# An antibody against a charged helical surface

How does an antibody grip a surface that is so comfortable in water? This site, on a gammaproteobacterial vesicle transport v-SNARE N-terminal domain-containing protein, presented helices crowded with acidic and basic side chains, and burying any charge carries a cost.

The target: MSSEERKAFIERLKSRLDELDERIDEYESHAREAGSKAREEYHERLAEMRGRRKDLANKLDELRGAGEVQWKKLKREAEHTWDALQHSFNYFKSHFK

The starting Fv: VH: QVQLQQSGPELVKPGASVKISCKASGYTFTKHPMSWVKQRPGEGPEWIGRIYVGTGSTSSTGKFKDKATLTADKSSNTAYIHLSSLTSEDSAVYFCARLKGFSGGGYWGQGTTLTVSS VL: DIQMTQSPASLSASVGEAVTITCRLSENENYEPAWYQQKQGKSPQLLVYRGNWQAEGVPSRFSGSGSGTQFSLKINSLQPEDFGTYYCQHSDGMGSTFGGGTKLEIK

A model of the two together, with the target as the first chain:
């Protein structure tokens, strides 16, 4: 990938993460207002999603510093981490609507 | 470049209401929440609340729930805070801010000074 | 819900010195705080976000570090323009919290 293509991927992933992060925060607010269904389960699910967001943030930091040789592997790892984060959010959303 | 431009200073009497605007540029307005922050002289920043511009939903602290109403106009890329039943305790600088994000975040308006004087 | 303890509340230092400001979170939620500098009469300016990501245009002498519940802002080789008040900040779905602040003054 060219330098410009790599930068575009990073910015796109940051934008996607920003949008998802805002959705997670919005749902957290709504779930708390709807009362405690299982406060421990609610807290545990949020901690899991925050952990996956941290993993993706670390992958983005690696991509920002990576050379061309490592970039393809790191890109795949970031995409997998993103997919895992999406899955976790959809599960959370279905439990706390 | 992300820019948040706020309306000018306000001098109002107790019991009045005021509406402060924050015009956003340099990013997709509907994709990021907008926060409002109060800061009295000599004090640290105090978060009032935020509006999720894309959905229009809002979140605020209990302290400000009856004091502040947050709105946004997507067509003009402008967020608003409406402050009601003003007292001298409401005299402060009010900032709009985009506080969170992997794209940087931490973009602040220049602040709007509100003076409530009898 | 998350409490933030920022220390020290005030700090006196000379140009050229290095200083460290600490922010402690009451819980480990896998969040990393942001760090702001505020000059009197100005809006806060972002220095570091996500714990250790340097904001655009911020001099390299500002660095963030930490993990878990403890995070620090280090300023190497203080410059005259670095004096002011520093805040850590955390946000989540319930809102945003600022630390109590650290006033950095010239010695």
């Amino acid at each position: 990938m060219s330098s410009e293509e790599r930068k575009a991927f990073i910015e796109r992933l940051k934008s996607r993460l920003d949008e998802l992060d805002e959705r997670i925060d919005e749902y957290e607010s709504h779930a708390r207002e709807a009362g405690s269904k299982a406060r421990e389960e609610y807290h545990e699910r949020l901690a899991e999603m925050r952990g996956r967001r941290k993993d993706l943030a670390n992958k983005l930091d690696e991509l920002r510093g990576a050379g061309e040789v490592q970039w393809k592997k790191l890109k795949r790892e970031a995409e997998h981490t993103w997919d895992a984060l999406q899955h976790s959010f959809n599960y959370f959303k279905s439990h706390f609507k | 470049q992300v820019q948040l431009q706020q309306s000018g200073p306000e001098l109002v009497k107790p019991g009045a209401s005021v509406k402060i605007s924050c015009k956003a540029s340099g990013y997709t307005f509907t994709k990021h929440p907008m926060s409002w922050v109060k800061q009295r002289p000599g004090e640290g920043p105090e978060w009032i609340g935020r509006i999720y511009v894309g959905t229009g939903s809002t979140s605020s602290t209990g302290k400000f729930k009856d004091k502040a109403t947050l709105t946004a106009d997507k067509s003009s890329n402008t967020a608003y805070i409406h402050l009601s039943s003003l007292t001298s305790e409401d005299s402060a600088v009010y900032f709009c801010a985009r506080l969170k994000g992997f794209s940087g975040g931490g973009y602040w308006g220049q602040g709007t000074t509100l003076t409530v004087s009898s | 819900d998350i409490q933030m303890t920022q220390s020290p509340a005030s700090l006196s230092a000379s140009v050229g010195e290095a200083v460290t400001i600490t922010c402690r979170l009451s819980e480990n939620e896998n969040y990393e705080p942001a760090w702001y500098q505020q000059k009197q009469g100005k809006s806060p300016q972002l220095l570091v976000y996500r714990g250790n990501w340097q904001a655009e245009g911020v001099p390299s002498r500002f660095s963030g570090s930490g993990s878990g519940t403890q995070f620090s802002l280090k300023i190497n080789s203080l410059q005259p323009e670095d004096f002011g008040t520093y805040y850590c900040q955390h946000s989540d779905g319930m809102g945003s919290t600022f630390g109590g602040g650290t006033k950095l003054e010239i010695k």

All structures and binding outcomes here were computed predictions, and none was measured. Binder residues carry VH or VL, numbered sequentially along each chain; unprefixed residues belong to the target. Each round began from the running best, and only improvements were kept.

## The CDR-H3 tip and the rim of the site

Round 1 tried VH F102M + VL N30Y. The phenylalanine had rested against K14, L17 and A57, the asparagine against R50, G51 and K54. Compared with the starting design, the pair was predicted to preserve affinity. Methionine kept K14 and L17, while tyrosine touched only R50, suggesting that the CDR-H3 tip did not require a ring.

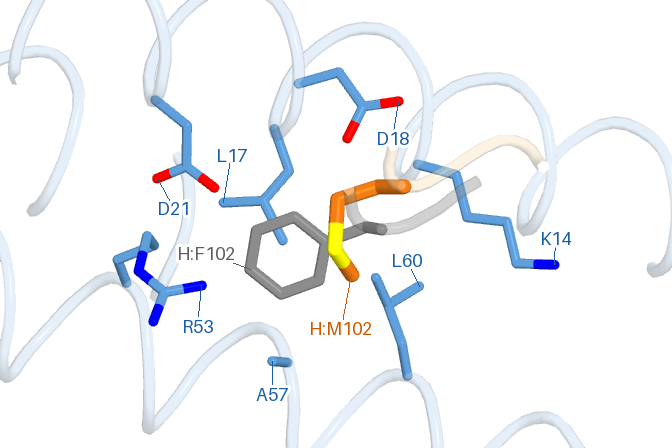
VH F102M near K14, L17 and A57, with the old side chain gray, the new one orange and target residues blue. Dashes in these pictures mark polar contacts in a single prediction; only those that persist from model to model count as bonds in the text.

Round 2 combined VH S57F + VH F102M, changing that tip again along with a serine hydrogen-bonded to E26. The predicted outcome was a gain, making this the running best. The new phenylalanine lay across S29, H30 and E33, and methionine retained the tip's contacts. Neither mutation was tested alone, so the cause remained uncertain.

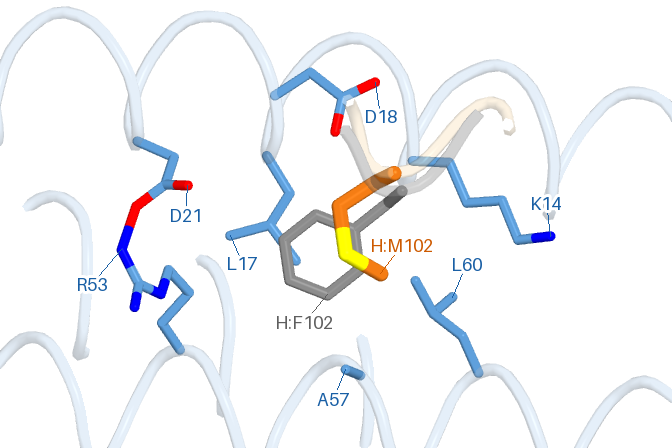
VH F102M beside K14, L17, D18 and A57.

Round 3 brought VH F57Y + VH S103P, at the ring covering S29, H30 and E33 and a serine hydrogen-bonded to D18. Versus the running best, it bound equally well in the model. Tyrosine added a hydrogen bond to E33. Proline gave up the bonds to D18, but VL R50 formed a salt bridge there, perhaps compensating.

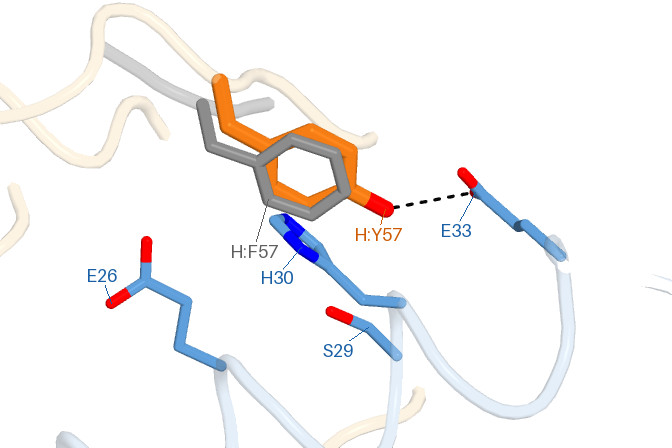
VH F57Y beside S29, H30 and E33.

## Along the acidic helix

Round 4 tested VH H32K + VH G101L. Histidine had hydrogen-bonded to E22, while glycine had only grazed D18. All told, the variant was predicted to bind more weakly. Lysine scarcely reached E19 or E22, and leucine gained nothing, so a bond was apparently lost without replacement.

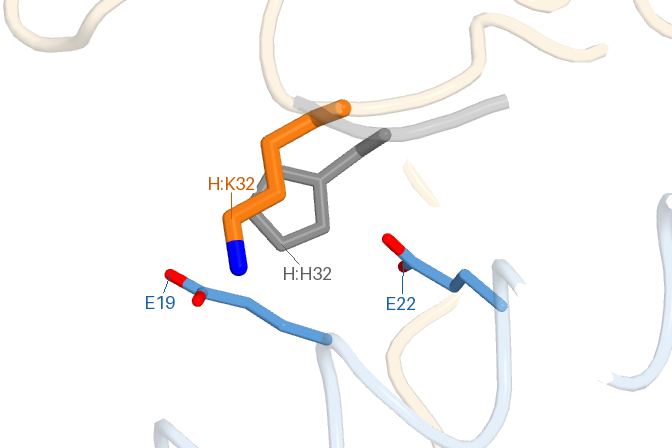
VH H32K near E19 and E22.

Round 5 made VL D92F + VL G93D. The aspartate had sat near the like-charged E28, and the glycine backbone had bonded to D25 and S29. The pair was predicted to reduce affinity sharply. Phenylalanine found no lasting partner, and the new aspartate paired with R32. The lost backbone bonds may have outweighed the new salt bridges.

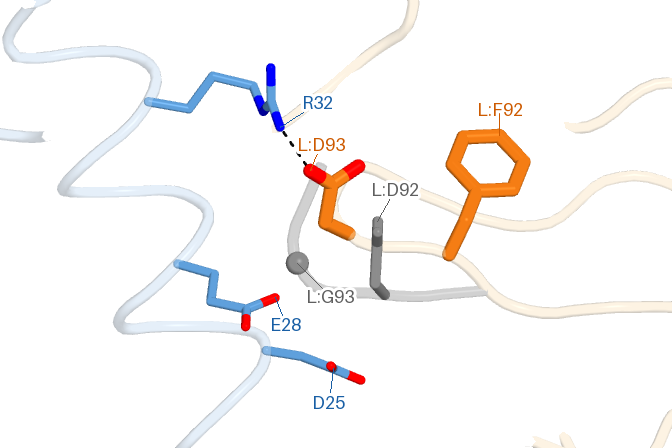
VL D92F + VL G93D near D25, E28 and R32.

Round 6 tried VH M102R + VH S103Y, where methionine had touched K14, L17 and A57 and serine had bonded to D18. The computed outcome was a wash. The pose shifted: arginine paired with D21, and tyrosine covered K14, L17, D18 and L60, plausibly taking over the methionine's job.

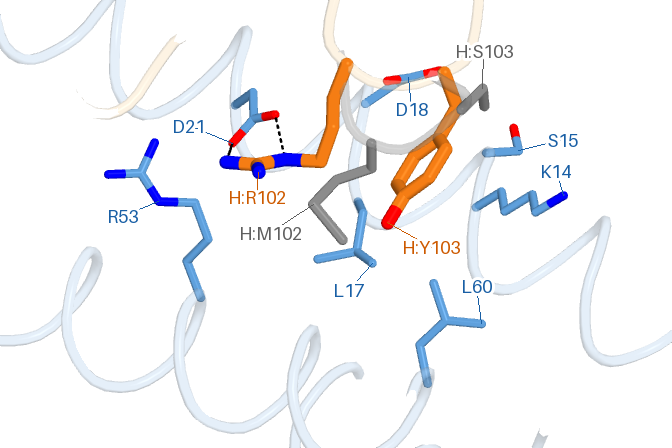
VH M102R + VH S103Y among K14, L17, D18 and D21.

Round 7 paired VH F57S + VL Y31N, removing one ring from S29, H30 and E33 and another from the target's R50. Modelled binding matched the running best. Serine regained its bond to E26, while asparagine made little contact. Neither ring seemed indispensable.

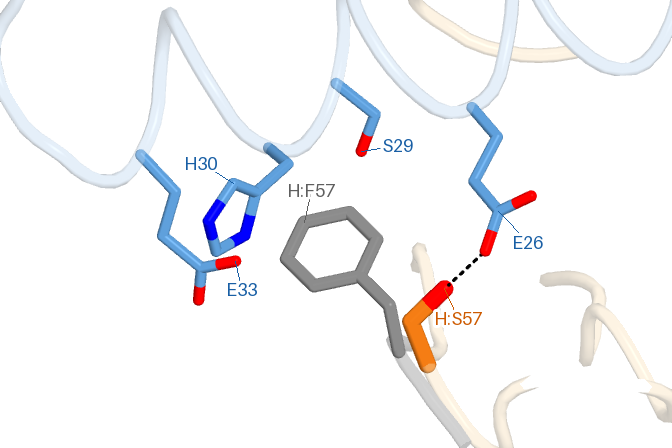
VH F57S near E26, S29, H30 and E33.

Round 8 introduced VH P33S + VH G101R. Proline had leaned on E22, and glycine had skimmed D18. All told, the variant was predicted to bind far more strongly, and it became the running best. Serine bonded to E22 through both backbone and side chain. Arginine bridged D21 and D25, despite nearby R53, while its backbone bonded to D18. Both supplied donors to the row of carboxylates, a likely explanation, although their shares could not be separated.

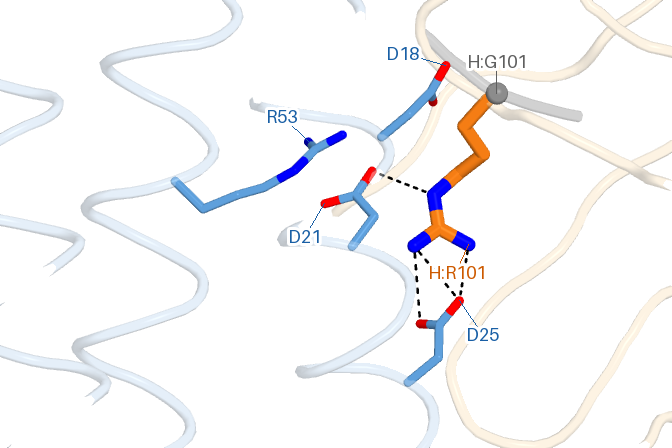
VH G101R with D18, D21, D25 and R53.

Round 9 tested VH Y52F + VH M102F. Tyrosine had covered D25 and E26, bonding to the latter's backbone; methionine had touched L17, D18 and A57. The pair was expected to preserve affinity. Both new rings stayed against the helix, suggesting that the tyrosine hydroxyl was expendable.

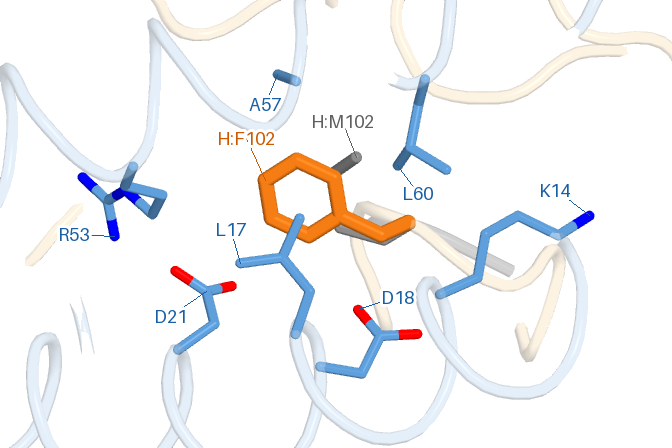
VH M102F near L17, D18, D21 and R53.

Round 10 made VH T55S + VL M94L, at a threonine bonded to E26 and a methionine lying against R32. The predicted result was a draw. Serine kept the hydrogen bond and leucine the packing, presumably because each conserved the relevant chemistry.

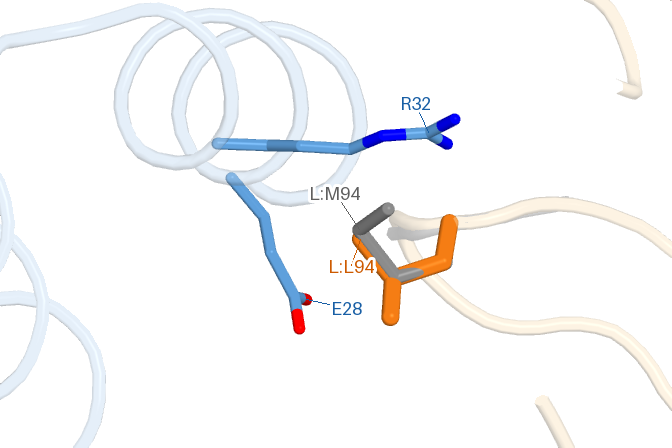
VL M94L beside E28 and R32.

## Where CDR-H3 meets CDR-L2

Round 11 tried VH S103D + VL Y49E. Serine had hydrogen-bonded to D18, and the framework tyrosine to K14. Versus the running best, modelled binding was far worse. Glutamate paired with K14, but aspartate faced D18, and VH R101 lost its backbone bond there. Repulsion between the acids probably unsettled the loop, though the missing tyrosine may also have mattered.

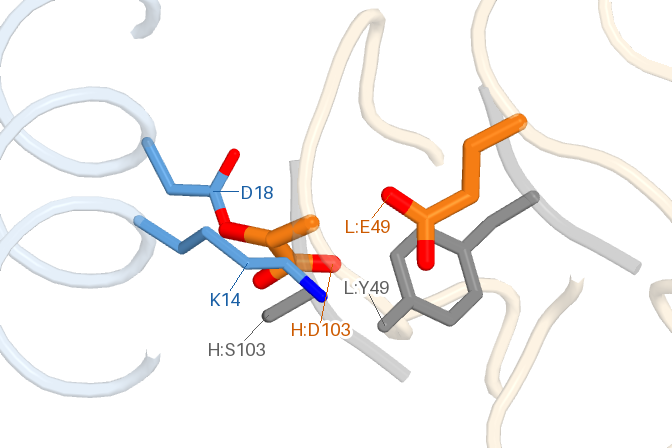
VH S103D + VL Y49E near K14 and D18.

Round 12 combined VL Y49R + VL W53I. Besides that tyrosine's bond to K14, this involved a tryptophan spanning I10, K14, L60 and R64 and bonded to D61. Overall, the variant was predicted to bind much more weakly. Arginine paired with D61 but approached R64, isoleucine hardly reached the target, and CDR-H3 lost backbone bonds to D18. A salt bridge seemed a poor trade for broad aromatic contact.

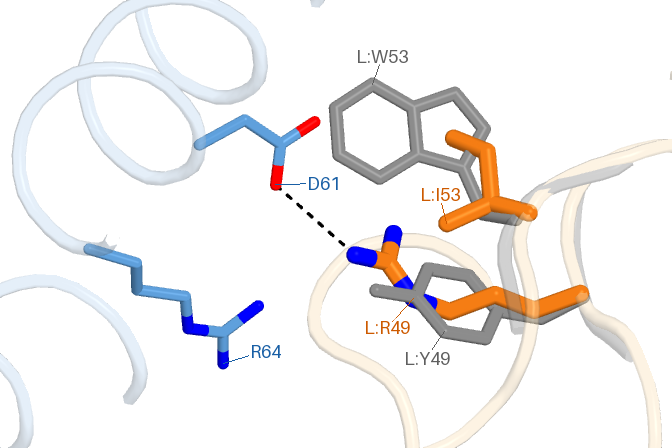
VL Y49R + VL W53I near D61 and R64, with the old binder overlaid on the new pose.

Round 13 brought VL Y31R + VL Y49L, replacing tyrosines that had touched R53 and K14, respectively. The pair was predicted to reduce affinity. Neither replacement held a stable contact. Leucine lacked the hydroxyl for K14, and arginine was perhaps unwelcome near the basic R53.

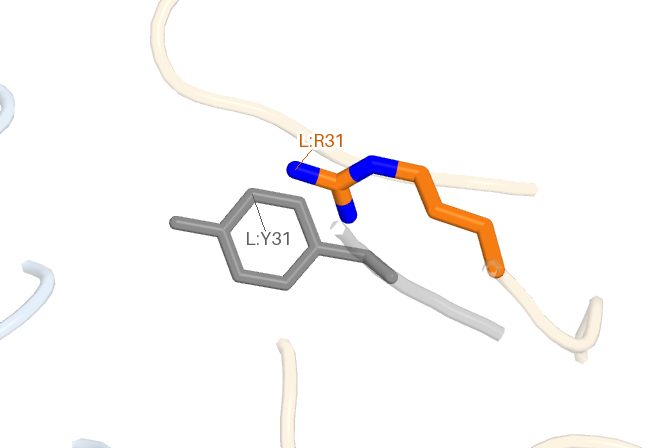
VL Y31R, with the old binder overlaid on the new pose and no target residue close enough to draw.

Round 14 tested VH S103Q + VL R50I. Serine had bonded to D18, and arginine to A57, N58 and D61. The computed outcome was no real change. Those bonds disappeared, while VH K100 gained a salt bridge to D18, which may have offset some of the loss.

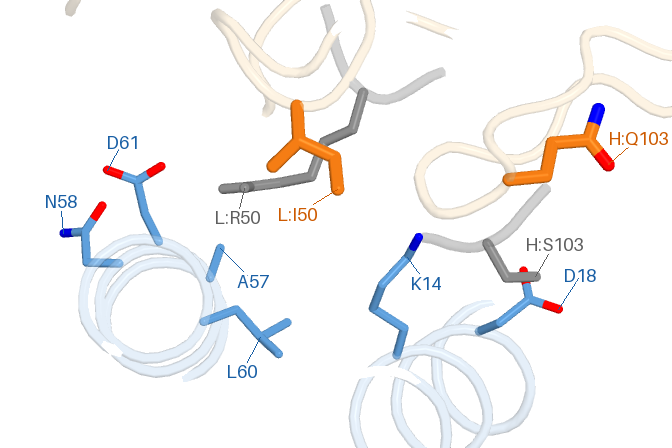
VH S103Q + VL R50I near D18, A57, N58 and D61.

## CDR-H2 and the central carboxylates

Round 15 made VH Y52D + VH F57P, removing rings from D25 and E26 and from S29, H30 and E33. In the model, it bound as well as the running best. Aspartate paired with R23 but sat near E22 and E26, and proline merely brushed E26. The contacts did not readily explain this tolerance.

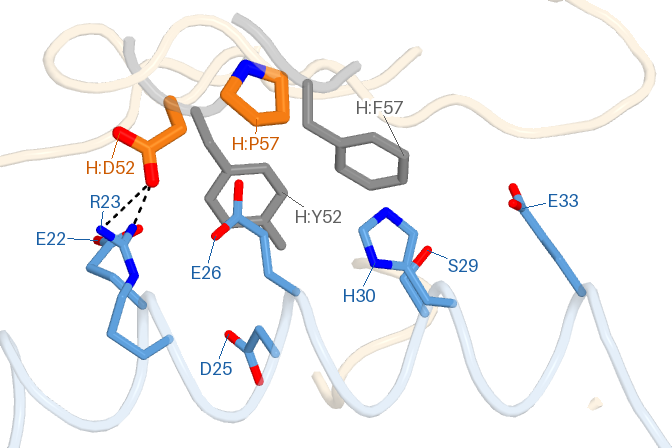
VH Y52D + VH F57P near E22, R23, E26 and H30.

Round 16 tried VH R101K + VH S103R. Arginine had engaged D18, D21 and D25, and serine D18. All told, predicted binding was far weaker. Lysine kept only D25, and the new arginine lay against K14, with neither bonding to D18. Positive charge alone apparently could not replace that network.

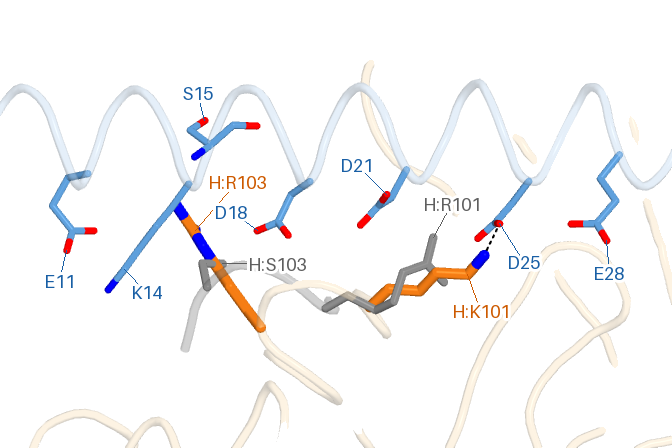
VH R101K + VH S103R among K14, D18, D21 and D25.

Round 17 paired VH Y52I + VH S103G, at the tyrosine over D25 and E26 and the serine on D18. The mutations were expected to lower affinity. Isoleucine made only glancing contact, VH T55 lost its bond to E26, and glycine held D18 by backbone alone. Both positions had tolerated other replacements, so the cause was unclear.

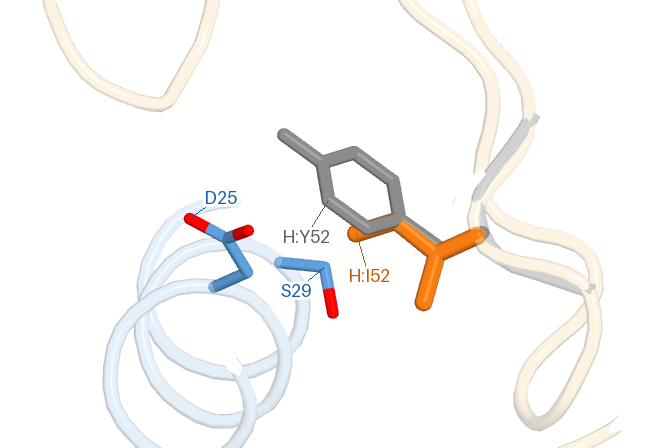
VH Y52I near D25 and S29, with the old binder overlaid on the new pose.

Round 18 introduced VH R101L + VL D92T. Arginine had bridged D21 and D25, while aspartate had only skirted D25. The predicted outcome was a loss. Threonine reached the target's R50, but leucine found no steady partner, pointing to the missing arginine network as the likely cost.

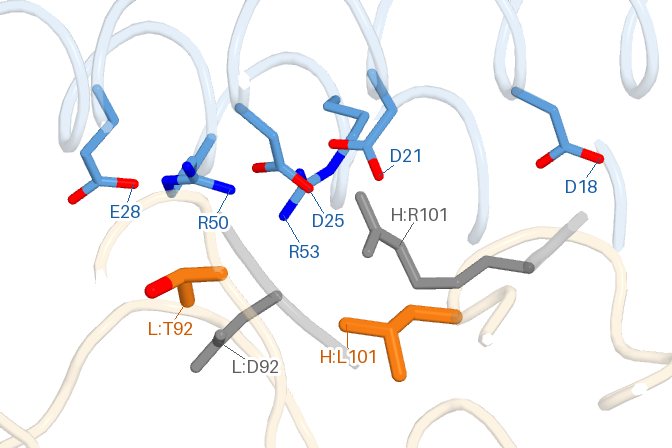
VH R101L + VL D92T near D21, D25 and the target's R50.

## The whole interface

The best design came from round 8 and carried VH P33S + VH S57F + VH G101R + VH F102M. It was predicted to bind far better than the start, with a confidently modelled interface.

Its sequence: VH: QVQLQQSGPELVKPGASVKISCKASGYTFTKHSMSWVKQRPGEGPEWIGRIYVGTGFTSSTGKFKDKATLTADKSSNTAYIHLSSLTSEDSAVYFCARLKRMSGGGYWGQGTTLTVSS VL: DIQMTQSPASLSASVGEAVTITCRLSENENYEPAWYQQKQGKSPQLLVYRGNWQAEGVPSRFSGSGSGTQFSLKINSLQPEDFGTYYCQHSDGMGSTFGGGTKLEIK

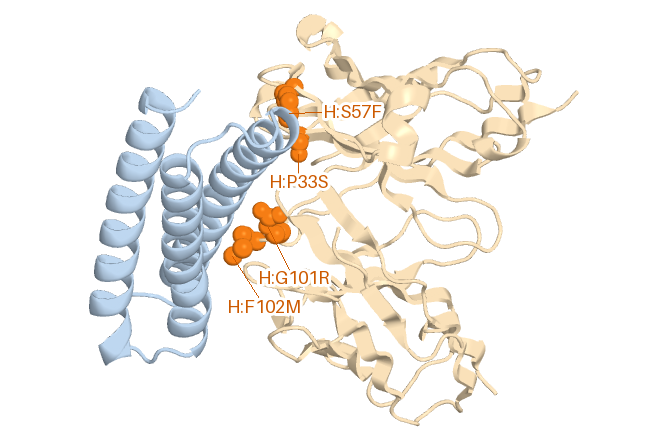
The final complex, with the target pale blue, the binder pale orange and side chains changed from the start as orange spheres.

So what did this target want? The predictions favored well-placed hydrogen-bond donors along its acidic helix: arginine at VH 101 for D21 and D25, together with serine at VH 33 for E22, and a CDR-H3 backbone facing D18. Around K14 and L60, they favored keeping the aromatic VL Y49 and VL W53. VH 102 accepted methionine or phenylalanine against L17, and VH 57 was permissive.

With the caution that mutations came in pairs, the predictions argued against an acid at VH 103, lysine or leucine at VH 101, and disturbing CDR-L3 around VL G93. New salt bridges did not rescue predicted binding in several variants that gave up backbone bonds or aromatic contact.